Nonpolar and charged side chains lie close together at this site on the inhibitor I9 domain-containing protein of Cannabis sativa. A binder has to cover the greasy surface without leaving polar groups cut off from both water and a partner. The binder here is a nanobody. Every structure and binding outcome below is a computational prediction, not an assay result.

Target sequence: MAMADENSSSSSIHIIYTEQPPNNEEPKAYHIGILASVLGSEAAAKEALAYSYTNSASGFSAKLTPQQVALLSKDPRVLQVLPNRKMELHSGKNKAIGMLH

Starting nanobody: QVQLQESGGGLVQPGGSLRLSCAASGSISGIHVVGWYRQAPGKQREPVAISYSDGSTFYAEPVKGRFTISRDNAQNKVYLQMNSLKPEDTAVYYCWLVDLSDFSESWGQGTQVTVSS

Predicted complex (target, then binder):
């Protein structure tokens, strides 16, 4: 029945840091908009979104496939995309270094 | 796989205008992200303007207010209107597209824009 498991680009949670929302746009709406533009629909974006960060830095966490990560990582609105794993936090070239601590 | 072909580049004086066109071999309806990148001599390719599938746009800071991206889904074309051109806009301009259904990426071969007095 589900015979494509080995071929699937399985999703996993990633942390995405973004530029501040322009034009006083509400942060969660901005994050959903970025996701929708990459995932192809707002419905898919809302399903993928896990959390929207609104404090001092703009970002969100979302369940993404490797192909979606690759596209988001190239997006000029996105500062950084990190896997949600502790061993992935040892990089010293993080644009949003303060956001992870 | 979508094929992309740019046109409209050339030599222009500072302050002038050019309109770049990109013809796509297939539909560029609302499931495609399309845009323009540029590469100046000795620099890395950088995004200039992007039109997302939901109609939103991105513009690089140096071109905001001067460049406008648009698309014509009926004709499968993407345009970049470049006004108030400056010498620092001199670059090869590349049309770029991602099909969100399979995340395939396509690039044009580039068109030279030279802004010189």
């Amino acid at each position: 029945m589900a015979m494509a498991d080995e071929n699937s680009s399985s999703s996993s949670i990633h942390i995405i840091y973004t530029e501040q929302p322009p034009n006083n746009e509400e942060p969660k709406a901005y994050h959903i908009g970025i996701l929708a533009s990459v995932l192809g629909s707002e419905a898919a974006a809302k399903e993928a979104l896990a959390y929207s960060y609104t404090n001092s830095a703009s970002g969100f966490s979302a369940k993404l496939t490797p192909q979606q990560v690759a596209l988001l990582s190239k997006d000029p609105r996105v500062l950084q995309v990190l896997p949600n794993r502790k061993m992935e936090l040892h990089s010293g070239k993080n644009k949003a270094i303060g956001m992870l601590h | 796989q979508v094929q992309l072909q740019e046109s409209g580049g050339g030599l222009v004086q500072p302050g002038g205008s050019l309109r770049l066109s990109c013809a796509a071999s297939g539909s560029i309806s609302g499931i495609h992200v399309v845009g323009w990148y540029r590469q100046a001599p000795g620099k890395q390719r950088e995004p200039v303007a992007i039109s997302y599938s939901d109609g939103s746009t991105f513009y690089a800071e140096p071109v905001k207010g001067r460049f406008t991206i648009s698309r014509d889904n009926a004709q499968n074309k993407v345009y970049l209107q470049m006004n108030s051109l400056k010498p620092e806009d001199t670059a090869v301009y590349y049309c770029w597209l991602v099909d969100l259904s399979d995340f395939s990426e396509s690039w044009g071969q580039g068109t030279q824009v030279t802004v010189s007095s």

Numbering runs sequentially along each chain, without an antibody scheme. The site includes the target's helical residues Ala36 to Leu39, Gln67, Leu71 and Lys74, and its loop residues Gly40, Ser41 and Asp75 to Arg77. Each step alters the nanobody that is the current lead, initially the starting design.

## Step 1: Position 52

What does p.Tyr52Phe do in CDR2?

Prediction: Affinity is far lower than for the starting design. Tyr52 packs against the target's Ser37, Asp75 and Arg77 and hydrogen-bonds to Asp75 and Arg77. Phenylalanine keeps the ring but lacks the hydroxyl, and no reliable binding pose emerges. The hydroxyl probably anchors the ring beside these charged residues.

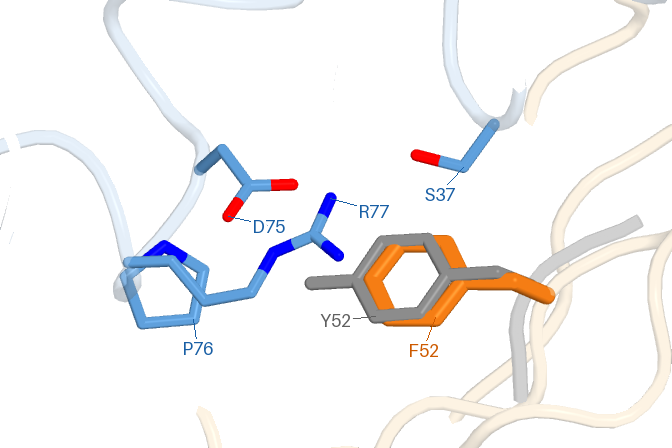
Close-up of p.Tyr52Phe, with the old side chain gray, the new one orange and target Ser37, Asp75, Pro76 and Arg77 blue. The close-ups each come from a single predicted structure, whose polar contacts are dashed; only those that persist from model to model count as bonds in the text.

## Step 2: Positions 53 and 54

How do p.Ser53Asn and p.Asp54Phe fare together in CDR2?

Prediction: The pair scores far below the starting design. Ser53 only grazes target Ala36 and Ser37, and Asp54 grazes Gly33 and Ser37. With the larger side chains, the nanobody has no dependable placement. Crowding is plausible, but neither substitution can be blamed individually.

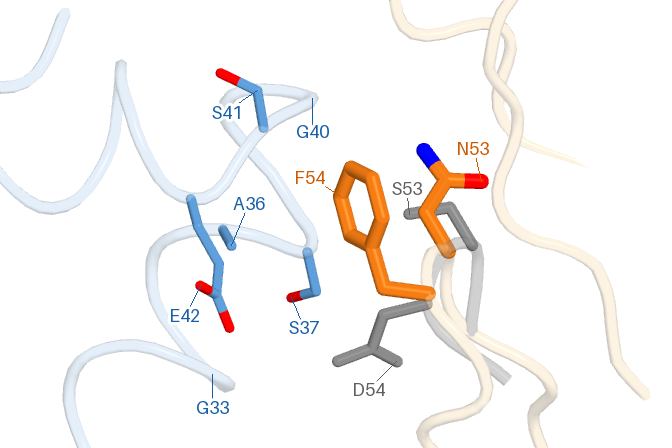
The substitutions p.Ser53Asn and p.Asp54Phe with target Gly33, Ala36, Ser37 and Gly40.

## Step 3: Position 100

What follows from p.Leu100Arg in CDR3?

Prediction: Affinity is higher, and this variant becomes the current lead. Leu100 rests against target Val38, whereas Arg100 makes no lasting target contact. Meanwhile, the nanobody's His32 gains a hydrogen bond to the Val38 backbone. The benefit may be indirect, with the loss of leucine letting CDR1 settle against the target.

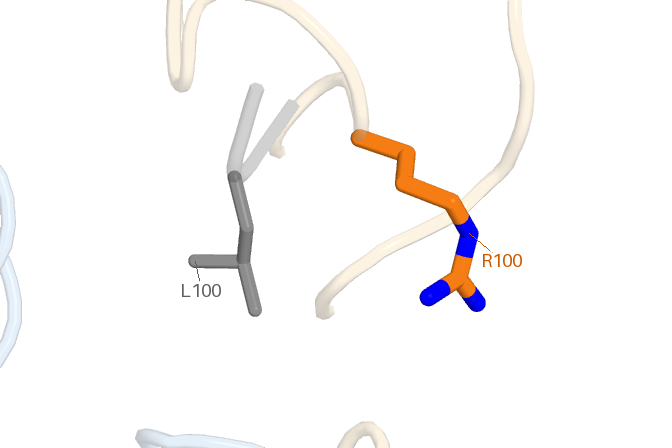
A view of p.Leu100Arg, with no target residue near enough to be drawn.

## Step 4: Position 56

How does p.Ser56Asp in CDR2 affect binding?

Prediction: It scores far below the current lead. Ser56 only brushes target Ser37, yet the aspartate variant yields no trustworthy pose. So light a contact does not explain the loss, though a new charge near the nanobody's Asp54 might disturb the loop.

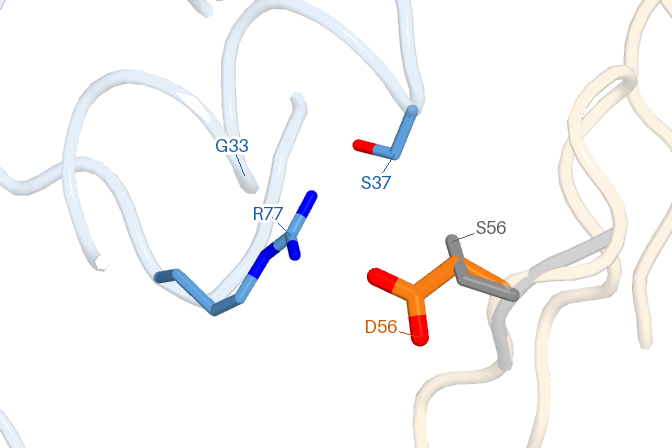
The substitution p.Ser56Asp with target Gly33, Ser37 and Arg77.

## Step 5: Position 52

What does p.Tyr52Phe do with Arg100 present?

Prediction: Affinity is again far lower. Tyr52 still hydrogen-bonds to target Asp75 and Arg77 in the current lead, and without its hydroxyl the pose becomes uncertain.

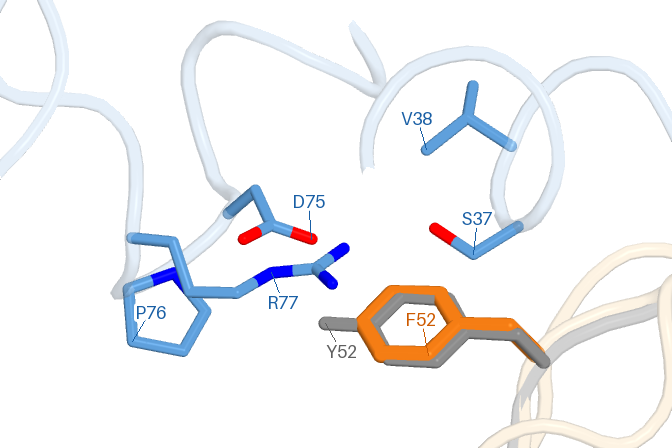
A view of p.Tyr52Phe with target Ser37, Val38, Asp75 and Arg77.

## Step 6: Positions 32 and 101

What happens when p.His32Tyr in CDR1 accompanies p.Ser101Asp in CDR3?

Prediction: The pair scores far above the current lead and takes its place. Tyr32 keeps the hydrogen bond that histidine makes to the target's Val38 backbone and adds packing against Val38 and Leu71. Neither serine nor aspartate at 101 holds a steady target contact. A larger ring covering nonpolar surface is a plausible explanation, but the substitutions are not tested separately, so the credit stays with the pair.

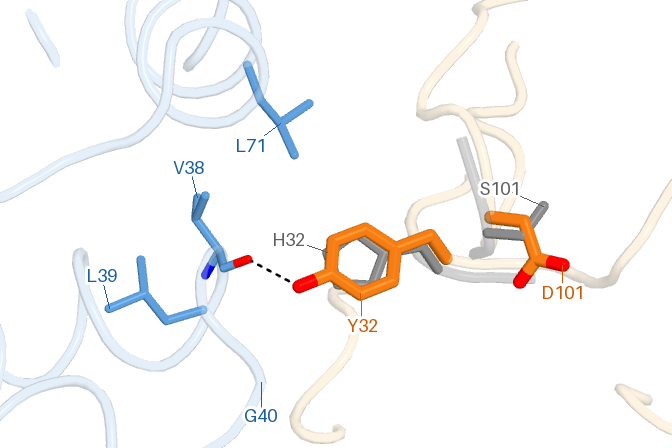
The substitutions p.His32Tyr and p.Ser101Asp with target Val38, Leu39, Gly40 and Leu71.

## Step 7: Position 58

Where does p.Phe58Arg in CDR2 leave the design?

Prediction: Affinity is far lower. Phe58 lies against target Pro76 and Arg77. Arg58 stays against Arg77, forms a salt bridge with target Glu19 and hydrogen-bonds to target Tyr30, but it leaves Pro76 and the pose shifts.

The nanobody's Tyr32 trades its bond to the Val38 backbone for bonds to Ser37 and Asp75. Its Trp96 gains contact with Pro76 while framework Pro47 loses it, and Ser53 loses its backbone bond to target Ser37. The new polar contacts apparently cannot repay the disruption.

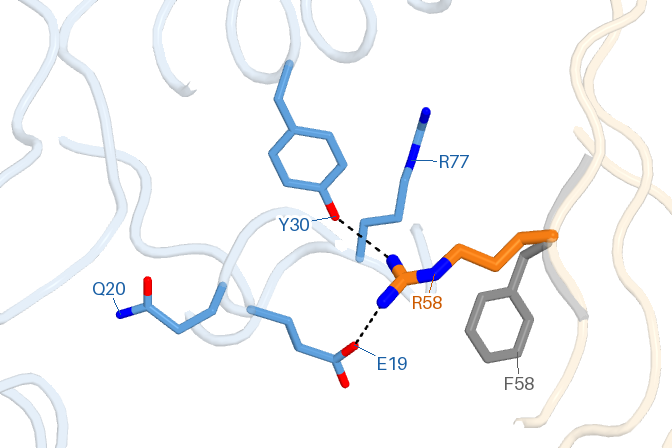
The substitution p.Phe58Arg with target Glu19, Gln20, Tyr30 and Arg77.

## Step 8: Position 52

How does p.Tyr52Phe fare alongside Tyr32 and Asp101?

Prediction: Once more it scores far below the current lead, with no convincing pose. The improvements elsewhere do not seem to replace the hydrogen bonds from Tyr52 to target Asp75 and Arg77.

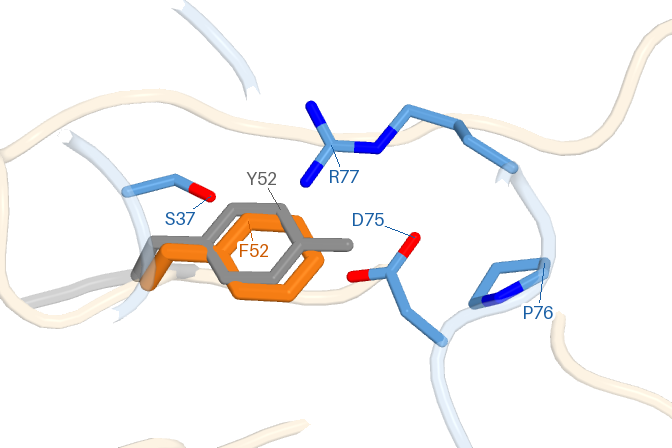
Close-up of p.Tyr52Phe with target Ser37, Asp75, Pro76 and Arg77.

## Step 9: Position 52

And what of p.Tyr52His?

Prediction: Affinity is far lower, and no reliable pose is found. Histidine can form hydrogen bonds, but it is shorter than tyrosine and may not reach target Asp75 and Arg77 while packing against Ser37. Taken with phenylalanine, this suggests that the position needs a polar group at the right distance.

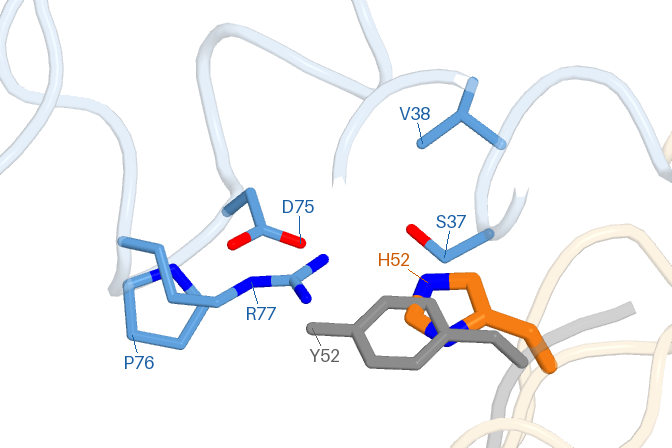
The substitution p.Tyr52His with target Ser37, Val38, Asp75 and Arg77.

## Step 10: Position 53

What is the effect of p.Ser53His in CDR2?

Prediction: The variant scores below the current lead. Ser53 hydrogen-bonds to the backbone of target Ser37 through its own backbone and its side chain. His53 loses these bonds and only skims Ser37 and Gly40. Its ring is probably too bulky to let the chains approach closely.

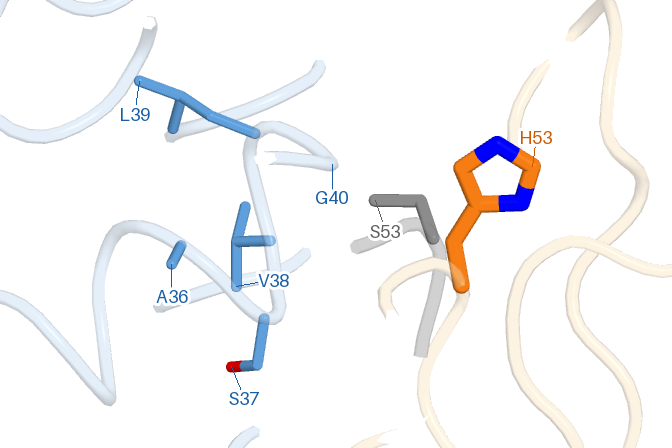
A view of p.Ser53His with target Ala36 to Gly40.

## Step 11: Position 33

What comes of p.Val33Leu in CDR1?

Prediction: Affinity is far lower. Val33 hardly touches target Leu71, while Leu33 packs against Lys74 in a shifted pose. The nanobody's Tyr32 gains packing on target Ser37 but loses its bond to the Val38 backbone. Tyr52 loses its packing on Ser37, and Ser53 its backbone bond there. The longer side chain seems to push its neighbours out of register.

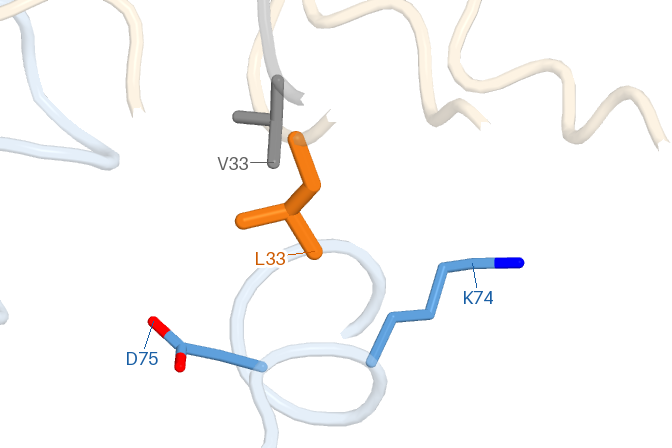
The substitution p.Val33Leu with target Lys74 and Asp75.

## Step 12: Position 50

How does p.Ile50Leu in CDR2 compare?

Prediction: It scores below the current lead. Both isomers pack against target Pro76, but the pose moves with leucine. The nanobody's Tyr32 gains packing on Ser37 and a hydrogen bond to Asp75, and Asp54 gains a bond to Ser37. However, Tyr32 lets go of the Val38 backbone and Ser53 of the Ser37 backbone. Side-chain branching may set how the nanobody sits.

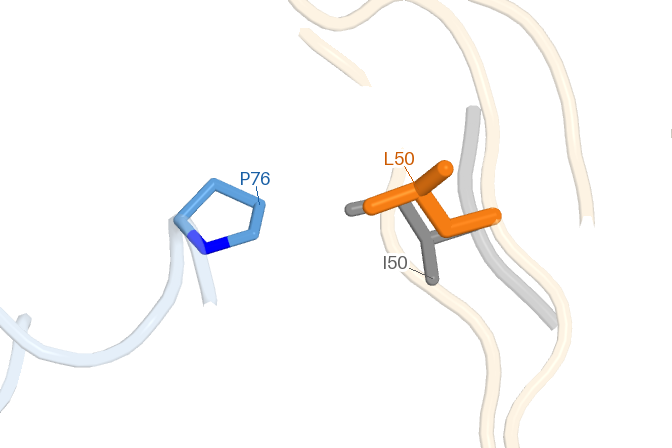
Close-up of p.Ile50Leu with target Pro76.

## Step 13: Position 105

What does p.Glu105Pro do in CDR3?

Prediction: Affinity is far lower, with no dependable pose. Glu105 packs against target Lys74 and forms a salt bridge with it. Proline removes the charge and restricts the backbone, and either effect could account for the loss.

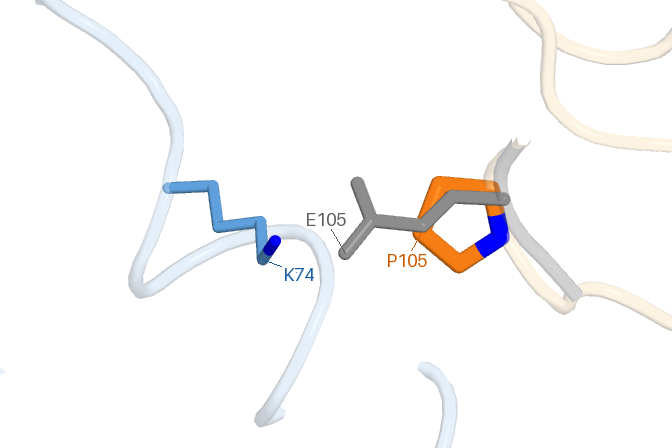
A view of p.Glu105Pro with target Lys74.

## Step 14: Position 32

How does the design respond to p.Tyr32Lys in CDR1?

Prediction: It scores far below the current lead. Tyr32 bonds to the target's Val38 backbone and covers Val38 and Leu71, whereas the lysine variant has no well-defined placement. A flexible, charged chain probably suits this nonpolar patch less than the ring of histidine or tyrosine does.

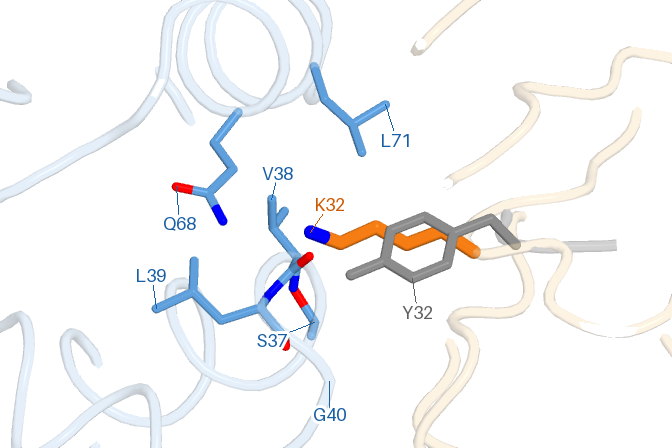
The substitution p.Tyr32Lys with target Ser37, Val38, Gln68 and Leu71.

## Step 15: Position 54

What follows from p.Asp54Ser in CDR2?

Prediction: Affinity is far lower. In the current lead, Asp54 fits against target Ala36, Ser37 and Gly40 and hydrogen-bonds to the Ser37 backbone. With serine, no credible pose emerges. Aspartate may provide a fit or a loop shape that the shorter, neutral residue cannot.

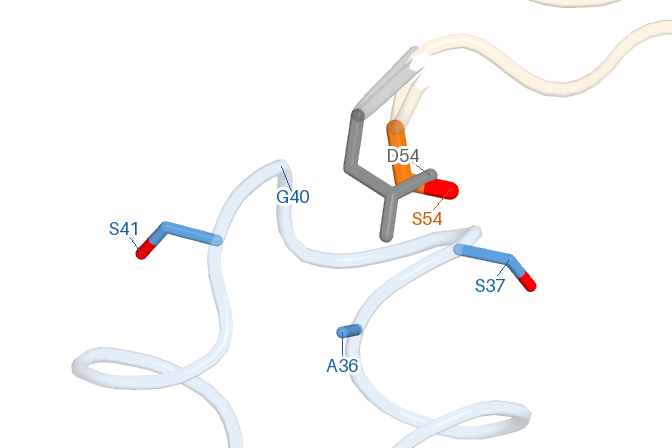
Close-up of p.Asp54Ser with target Ala36, Ser37, Gly40 and Ser41.

## Step 16: Position 53

What is the effect of p.Ser53Ala in CDR2?

Prediction: The variant scores above the current lead and replaces it. Ala53 gives up serine's side-chain hydrogen bond to target Ser37 but keeps the bond between the backbones. The contacts alone do not explain the gain. Set beside the histidine result, it suggests that small size matters more here than a hydroxyl.

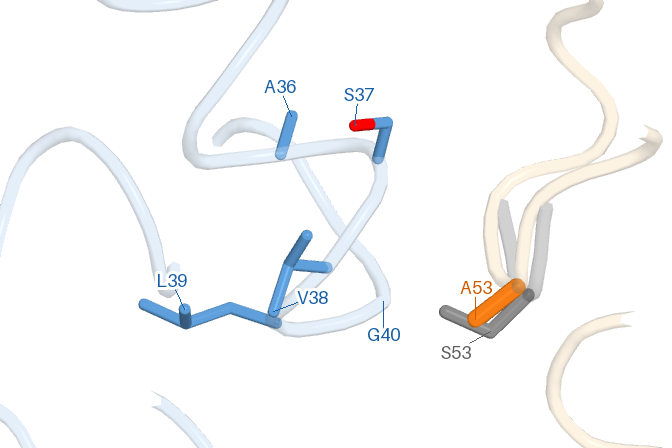
The substitution p.Ser53Ala with target Ala36 to Gly40.

## What this target wants

The best design carries p.His32Tyr, p.Ser53Ala, p.Leu100Arg and p.Ser101Asp. Its predicted affinity is far higher than that of the starting nanobody, and its interface is modelled with confidence.

Final nanobody: QVQLQESGGGLVQPGGSLRLSCAASGSISGIYVVGWYRQAPGKQREPVAISYADGSTFYAEPVKGRFTISRDNAQNKVYLQMNSLKPEDTAVYYCWLVDRDDFSESWGQGTQVTVSS

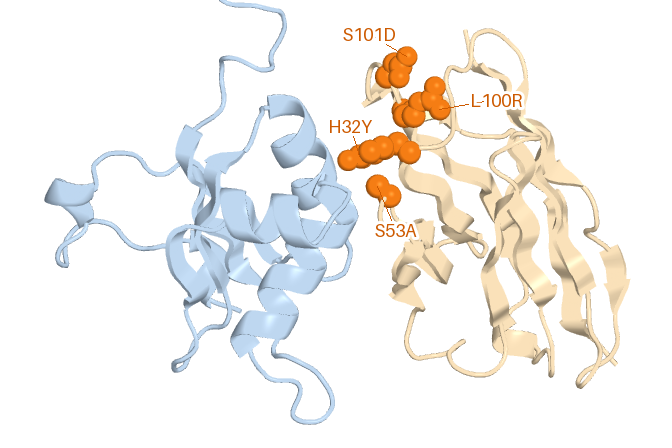
The final complex, with the target pale blue, the nanobody pale orange and side chains that differ from the start as orange spheres.

The predictions favor tyrosines that both pack and hydrogen-bond: Tyr52 at target Asp75 and Arg77, and Tyr32 at Val38 and Leu71. They favor a small residue at binder position 53, bonded through its backbone to target Ser37, with Asp54 beside it. Ile50 and Phe58 give target Pro76 nonpolar cover, and Glu105 supplies an acidic partner for target Lys74. The nanobody's Pro47 also meets Pro76, and its Trp96 and Phe103 cover Leu71, though none of these is varied. Arg100 and Asp101 are retained without steady target contacts.

The predictions disfavor replacing Tyr52, adding bulk at binder positions 33 or 53, and introducing lysine at 32, leucine at 50, serine at 54, aspartate at 56, arginine at 58 or proline at 105. Above all, they warn against buying new contacts with a shift that breaks the hydrogen bonds to the target's backbone at Ser37 and Val38.